# Nanobody edits at a helical surface of YafQ

An exposed methionine sits at the centre of this site on the bacterial mRNA interferase YafQ, with a lysine and a glutamine one helical turn away and an aromatic patch nearby. The binder is a nanobody. All structures and outcomes here are computed predictions, not measurements.

Target: MTSKKTAKDKRAVLPRSSDYTKEFLADWQRLSRSGRYDMGKLKQVMMLIIANDEPLGAEWVDHALSGNQWKNCRELHVGGNFLLIYRIEPLSKFEMVVFVRTGTHSELFK

Starting nanobody: QVQLQESGGGLVQAGGSLRLSCAASGSISSDSVMGWYRQAPGKQREFVAISSVSSRKYAGSVKGRFTISRDNAKNTVYLQMNSLEPEDTAVYYCNVLEFPHVYWGQGTQVTVSA

Predicted starting complex, target first:
Amino acid sequence: MTSKKTAKDKRAVLPRSSDYTKEFLADWQRLSRSGRYDMGKLKQVMMLIIANDEPLGAEWVDHALSGNQWKNCRELHVGGNFLLIYRIEPLSKFEMVVFVRTGTHSELFK
Amino acid sequence: QVQLQESGGGLVQAGGSLRLSCAASGSISSDSVMGWYRQAPGKQREFVAISSVSSRKYAGSVKGRFTISRDNAKNTVYLQMNSLEPEDTAVYYCNVLEFPHVYWGQGTQVTVSA
């Protein structure tokens, strides 16, 4: 008998559907206008989350947030003080990622 | 509105190669992220590869055999598939994240015979 795998390891996981909060759209527009933030890298990690192939690499510092206002939310570092907050919502056969906020730590955690 | 069209699929014997293309017919930014996915008969769609400005990422099952590349002047992403196996038989789809939307192509069939 070879090593056992979890059910997830034996089958392909589905890519996630995506959605966005109104706040995320406003954050995106603000950061894009500033020109100071690597929006390409933000897009990269958003597509990695949508692809749902494997856990994000350690370089993203992806972790769960605590507190009732961040229920079911995770945070990662796009770079430096540039953050992405998202949540995963289960659906019947797949998951949906909702992109909740993006910006600096001070903007998001006053 | 972005429309994506995959091409280059077909029937090939195991061990063979194919090159898929996915052309975008709308305006997309040069820093958009494009990817490839596949869905085998009776299975769920799964990730194959992603191309971003700074990196490429592959599913473990295709590493070393498949290569994603991109021609920004043509708004086209490619998937070079080498050493094909029957398990690679699937409809292959491309997508693009052009915020705030993710757009998907209609797919191209790849069939790998033993």

Numbering runs sequentially along each chain, without an antibody scheme. The methionine is target M47, its neighbours are K43 and Q44, and the patch comprises Y20, F24 and W28. Each trial edits the template, the best design so far.

## Trial 1: S29T/S54I

S29T/S54I gives a large predicted loss, with no reliable pose. In the template, CDR1 S29 hydrogen-bonds to target K43 and CDR2 S54 to target Q44. Threonine keeps a hydroxyl and isoleucine does not, but their effects cannot be separated.

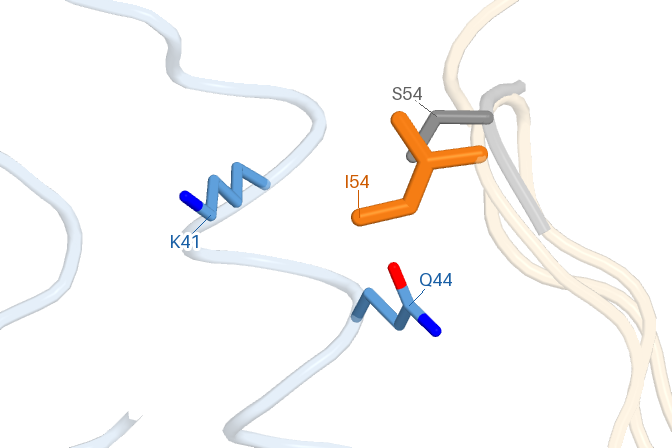
S54I near target K41 and Q44, with the old side chain gray, the new one orange and target residues blue. Throughout, dashed lines are the polar contacts of just the one model drawn; the text goes by what most predictions agree on, which may be fewer bonds.

## Trial 2: N95I/P100E

N95I/P100E ranks far worse and cannot be placed with confidence. In CDR3, N95 only grazes target M47, while P100 lies against target Y20. Glutamate may suit that aromatic surface poorly, though N95I could also be responsible.

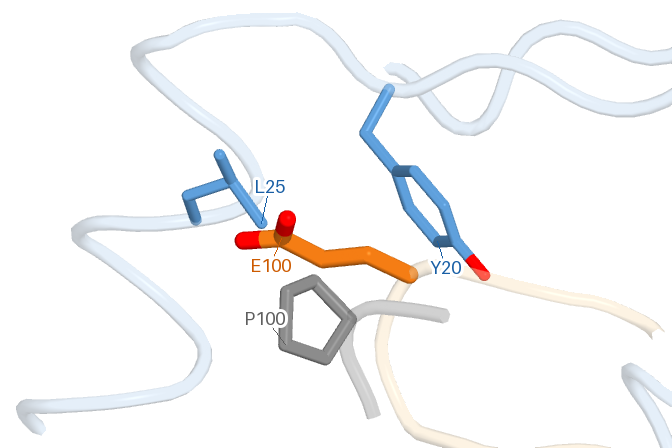
P100E near target Y20 and L25.

## Trial 3: V33A

V33A is predicted to bind much worse, and its pose is uncertain. CDR1 V33 packs against target K43 and M47, so removing its two methyl groups probably leaves a gap over the helix.

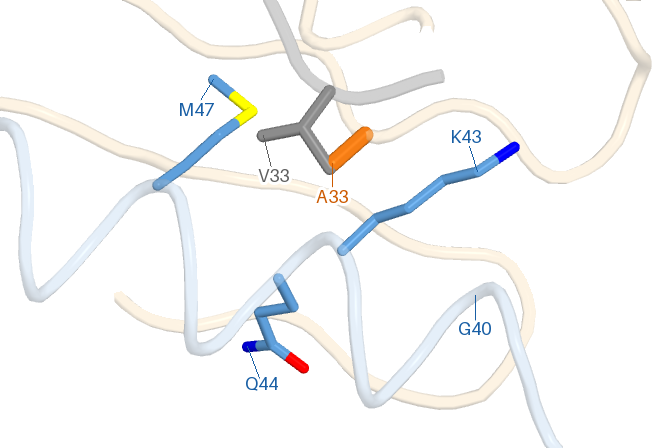
V33A with target G40, K43, Q44 and M47.

## Trial 4: K57L/P100G

K57L/P100G brings a large predicted loss and no dependable pose. CDR2 K57 rests on target L48 and forms a salt bridge with target E54, which leucine cannot make. Glycine removes the ring that meets target Y20 and may loosen CDR3.

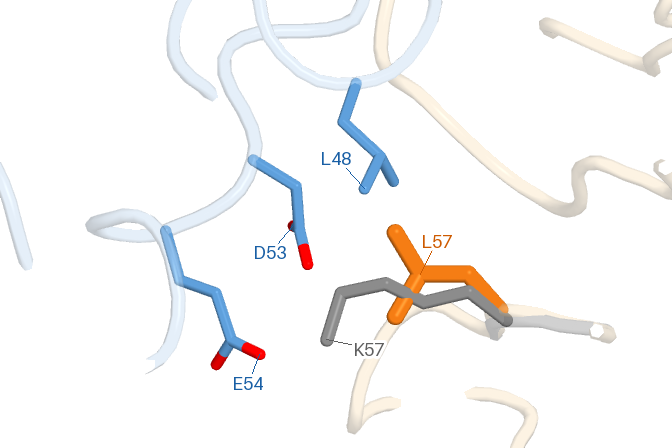
K57L laid onto the earlier design's pose, near target L48, D53 and E54.

## Trial 5: I50F/Y58N

I50F/Y58N ranks worse. In CDR2, phenylalanine keeps the isoleucine's contacts with target M47 and L48 and adds target Q44, while position 58 barely reaches target D53 before or after. Framework Y37 loses target A51, perhaps because the larger ring alters the fit.

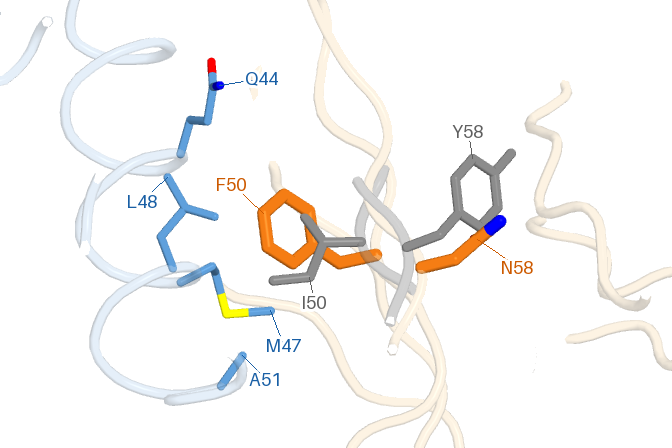
I50F/Y58N with target Q44, M47, L48 and A51.

## Trial 6: D31Q/L97I

D31Q/L97I is predicted to bind far worse, leaving the pose unresolved. Glutamine removes the charge that pairs CDR1 D31 with target K43. Isoleucine moves the branch of CDR3 L97, which fits against target K43, M46 and M47. Either could matter.

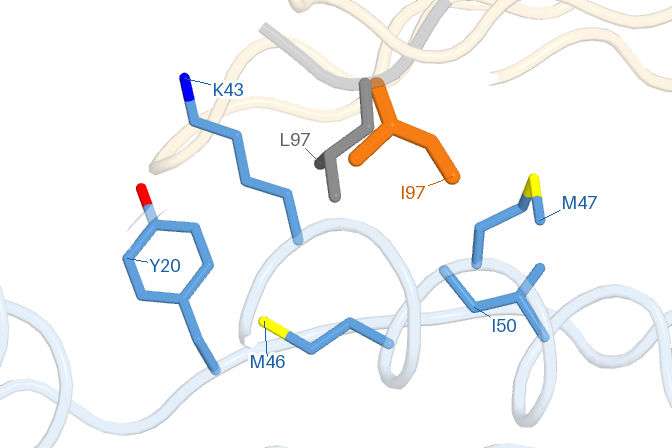
L97I among target Y20, K43, M46, M47 and I50.

## Trial 7: S29T/F99Y

S29T/F99Y ranks far worse, without a credible pose. CDR3 F99 nestles against target F24, L25, W28 and M46, where a hydroxyl may be costly to bury. S29T, which alters a hydrogen-bond partner of target K43, may contribute.

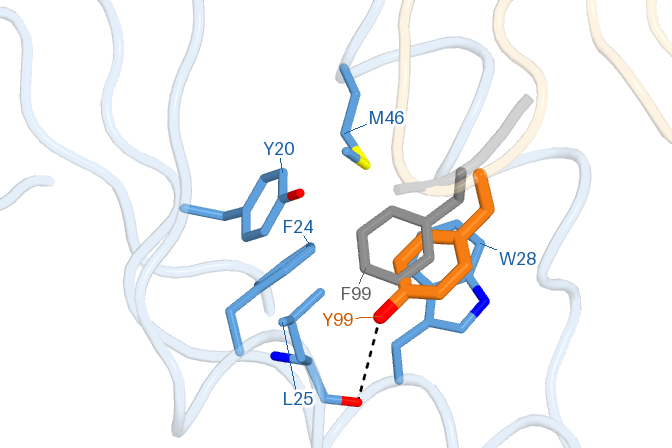
F99Y beside target Y20, F24, L25, W28 and M46.

## Trial 8: S32D/H101T

S32D/H101T gives a predicted gain. CDR1 S32 hardly meets target K43, whereas aspartate forms a salt bridge with it. In CDR3, H101 brushes target Y20 and threonine makes no stable contact. The charge pair is a plausible cause, though it is not isolated. Both edits enter the template.

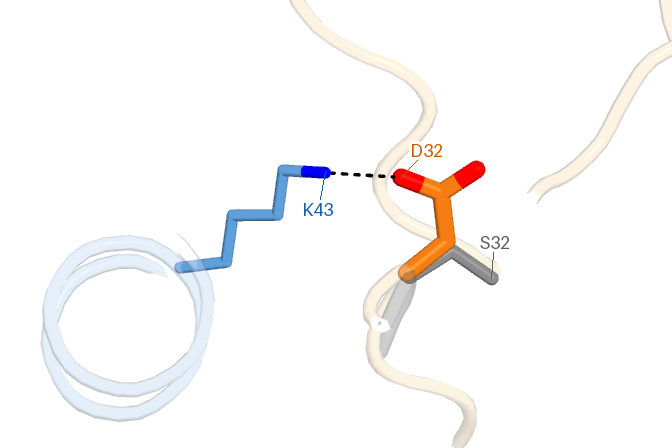
S32D beside target K43.

## Trial 9: D32M/F99L

D32M/F99L causes a large predicted loss. Methionine gives up the salt bridge to target K43, and leucine retains target W28 and M46 but loses F24 and L25. Binder Y37 also leaves target P15. New contacts from binder S29, V33 and I50 apparently fail to compensate.

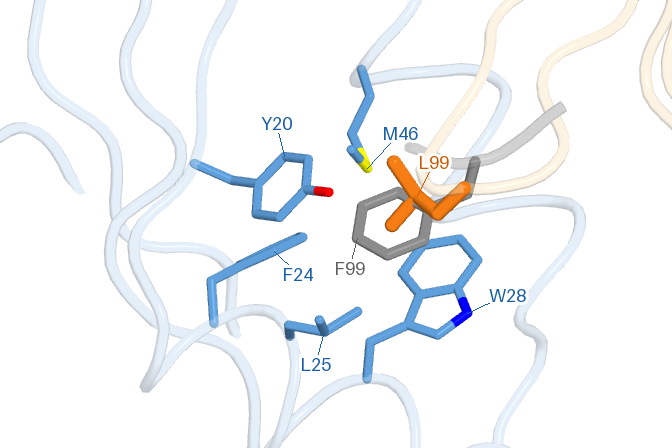
F99L beside target Y20, F24, L25, W28 and M46.

## Trial 10: V33A

V33A on the updated template again ranks far worse, with no reliable pose. Valine here covers target K43, Q44 and M47, and the neighbouring salt bridge does not seem to make that packing dispensable.

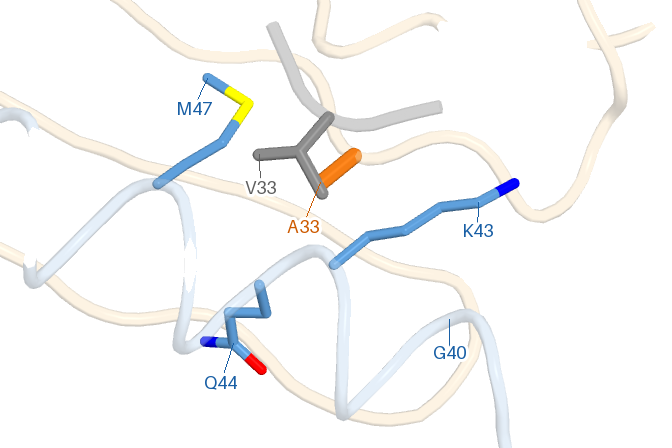
V33A in the updated template, with target G40, K43, Q44 and M47.

## Trial 11: A59L/F99Y

A59L/F99Y is predicted to bind much worse and has no convincing placement. CDR2 A59 only skims target D53, while F99 occupies the aromatic patch. Tyrosine now features in two losses, casting suspicion on its hydroxyl, although it is never tested alone.

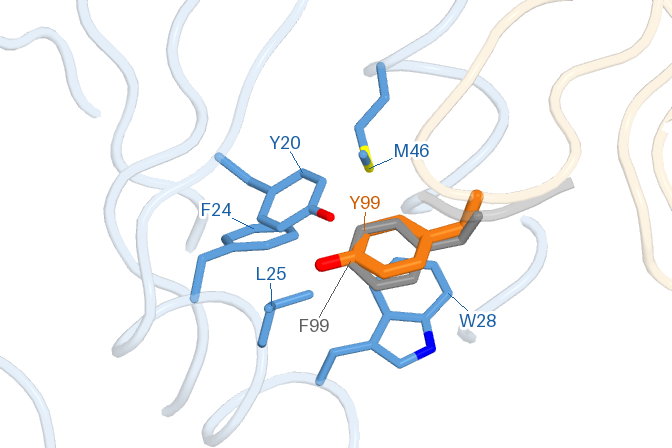
F99Y with target Y20, F24, L25, W28 and M46.

## Trial 12: V33D

V33D produces a large predicted loss. Aspartate forms a salt bridge with target K43 but gives up valine's packing on target Q44 and M47. The pose shifts, bringing binder V102 and W104 onto target M47, while binder D31 and D32 lose their salt bridges. As with alanine, the missing nonpolar bulk is a likely cause.

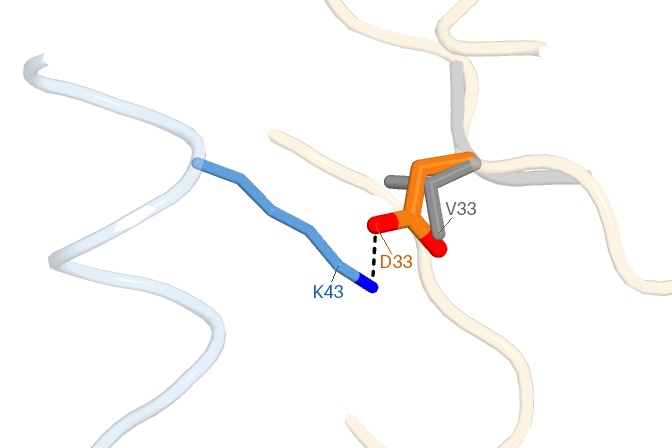
V33D near target K43, with the old binder laid onto the new pose.

## Trial 13: L97R

L97R ranks far worse, and no trustworthy pose emerges. Leucine lies against target K43, M46 and M47. Arginine probably fits poorly there, bringing a long, positive side chain to two methionines and a lysine.

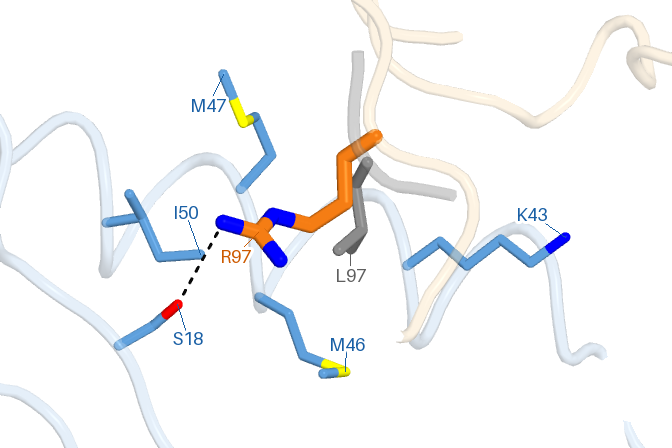
L97R among target S18, K43, M46, M47 and I50.

## Trial 14: V33D/S52N

V33D/S52N gives a large predicted loss and an uncertain pose. CDR2 S52 packs against and hydrogen-bonds to target Q44, and V33 covers the adjacent helix surface. V33D is already costly alone, so little can be inferred about asparagine.

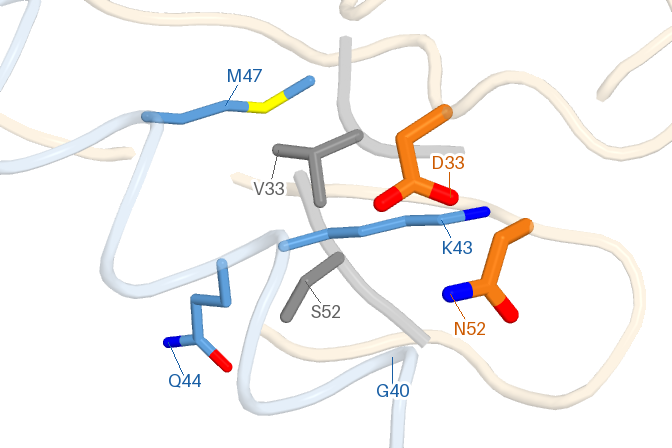
V33D/S52N with target G40, K43, Q44 and M47.

## Trial 15: N95S/V102I

N95S/V102I is predicted to bind far worse. Position 95 stays in marginal contact with target M47. CDR3 V102 barely reaches target S18 and I50, whereas isoleucine packs on the latter, and binder F99 gains target Y20. These contacts do not explain the loss.

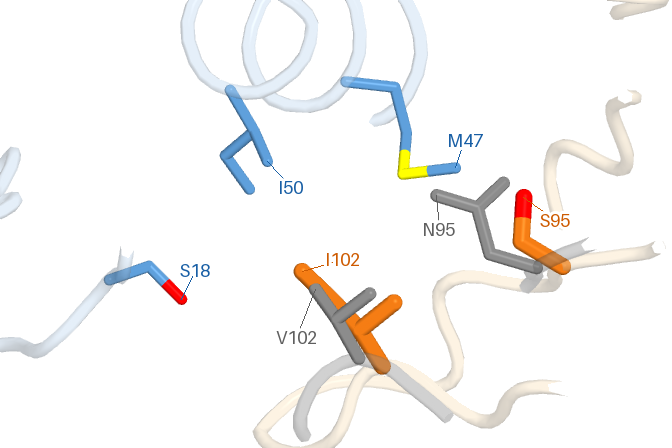
N95S/V102I near target S18, M47 and I50.

## Trial 16: S54H/K57R

S54H/K57R ranks about level with the template, which is retained. Histidine exchanges the serine's hydrogen bond to target Q44 for one to D38 and packs on target K41. Arginine keeps target L48 and adds salt bridges to target D53 and E54. Such peripheral charge pairs may gain little over contact with water.

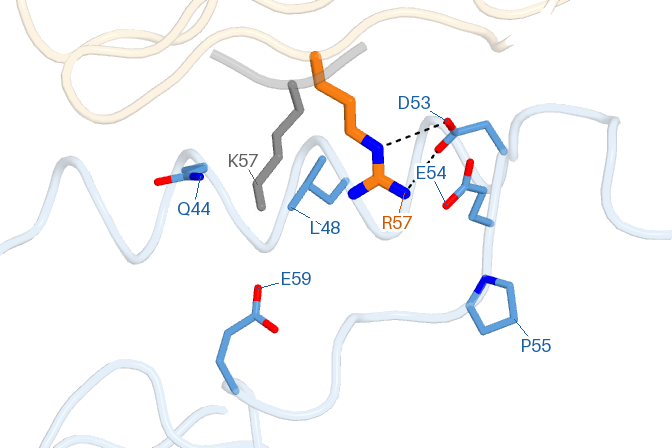
K57R near target Q44, L48, D53, E54, P55 and E59.

## Trial 17: V102L

V102L yields a predicted gain. Where valine only grazes target S18 and I50, leucine packs on target M47, and binder F99 gains target Y20. Leucine's longer reach probably closes the interface around the methionine, which isoleucine does not contact in trial 15. The edit is carried forward.

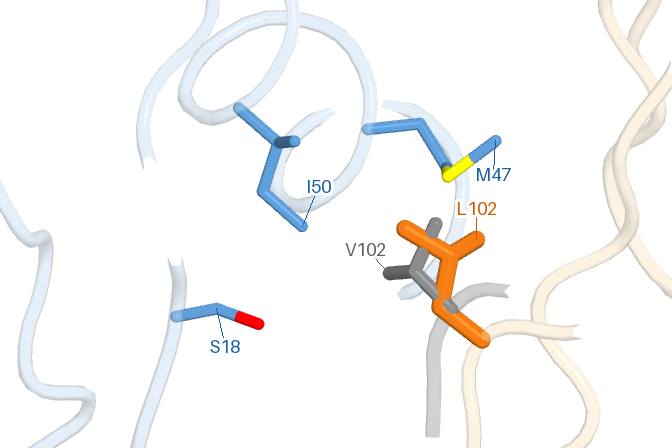
V102L near target S18, M47 and I50.

## Trial 18: S54T/P100V

S54T/P100V is predicted to bind better. Threonine hydrogen-bonds to target D38, where serine meets target Q44. Valine keeps target Y20, adds target F99 and makes a backbone hydrogen bond to target S18, possibly using the amide hydrogen that proline lacks. The pose shifts: binder D31 and D32 lose their salt bridges to target K43, D31 hydrogen-bonds to it through the backbone, and framework Y37 and Q44 engage target D53. Both edits are kept, with neither credited alone.

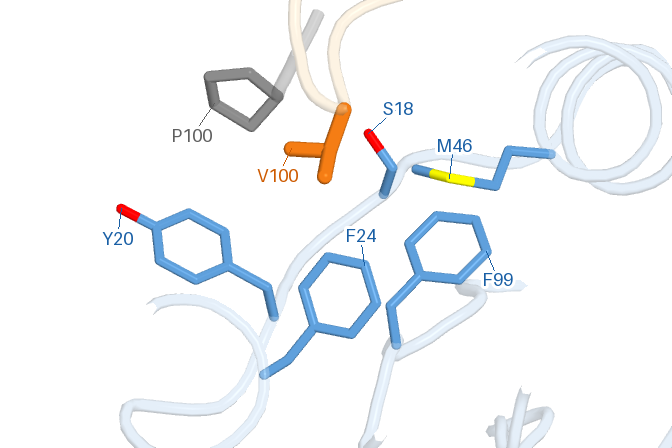
P100V near target S18, Y20, F24, M46 and F99, with the old binder laid onto the new pose.

## The resulting design

The best design carries S32D/S54T/P100V/H101T/V102L. It ranks far better than the start and has a confidently predicted interface.

Final nanobody: QVQLQESGGGLVQAGGSLRLSCAASGSISSDDVMGWYRQAPGKQREFVAISSVTSRKYAGSVKGRFTISRDNAKNTVYLQMNSLEPEDTAVYYCNVLEFVTLYWGQGTQVTVSA

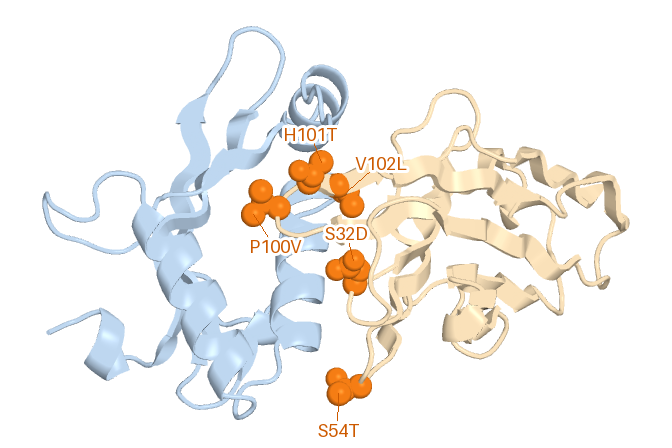
The final complex, with the target pale blue, the binder pale orange and side chains that differ from the start as orange spheres.

## What the target wants

The predictions favor close nonpolar packing around target M47, supplied by binder V33, I50, L97 and L102. Single edits give the firmest evidence: valine over alanine or aspartate at 33, leucine over arginine at 97, and leucine over valine at 102.

At the aromatic patch, they favor phenylalanine at binder position 99, with V100 beside it hydrogen-bonding through its backbone to target S18. Tyrosine and leucine at 99 appear only in losing pairs, as does phenylalanine at 50.

Around this core, small hydroxyl side chains at binder positions 52, 54 and 55 meet target Q44 and D38, while framework Y37, F47 and W104 cover target L48, A51 and D53. Salt bridges look less decisive, since those to target K43 are absent from the best design. The main things to avoid are shrinking the core side chains and placing charge among them.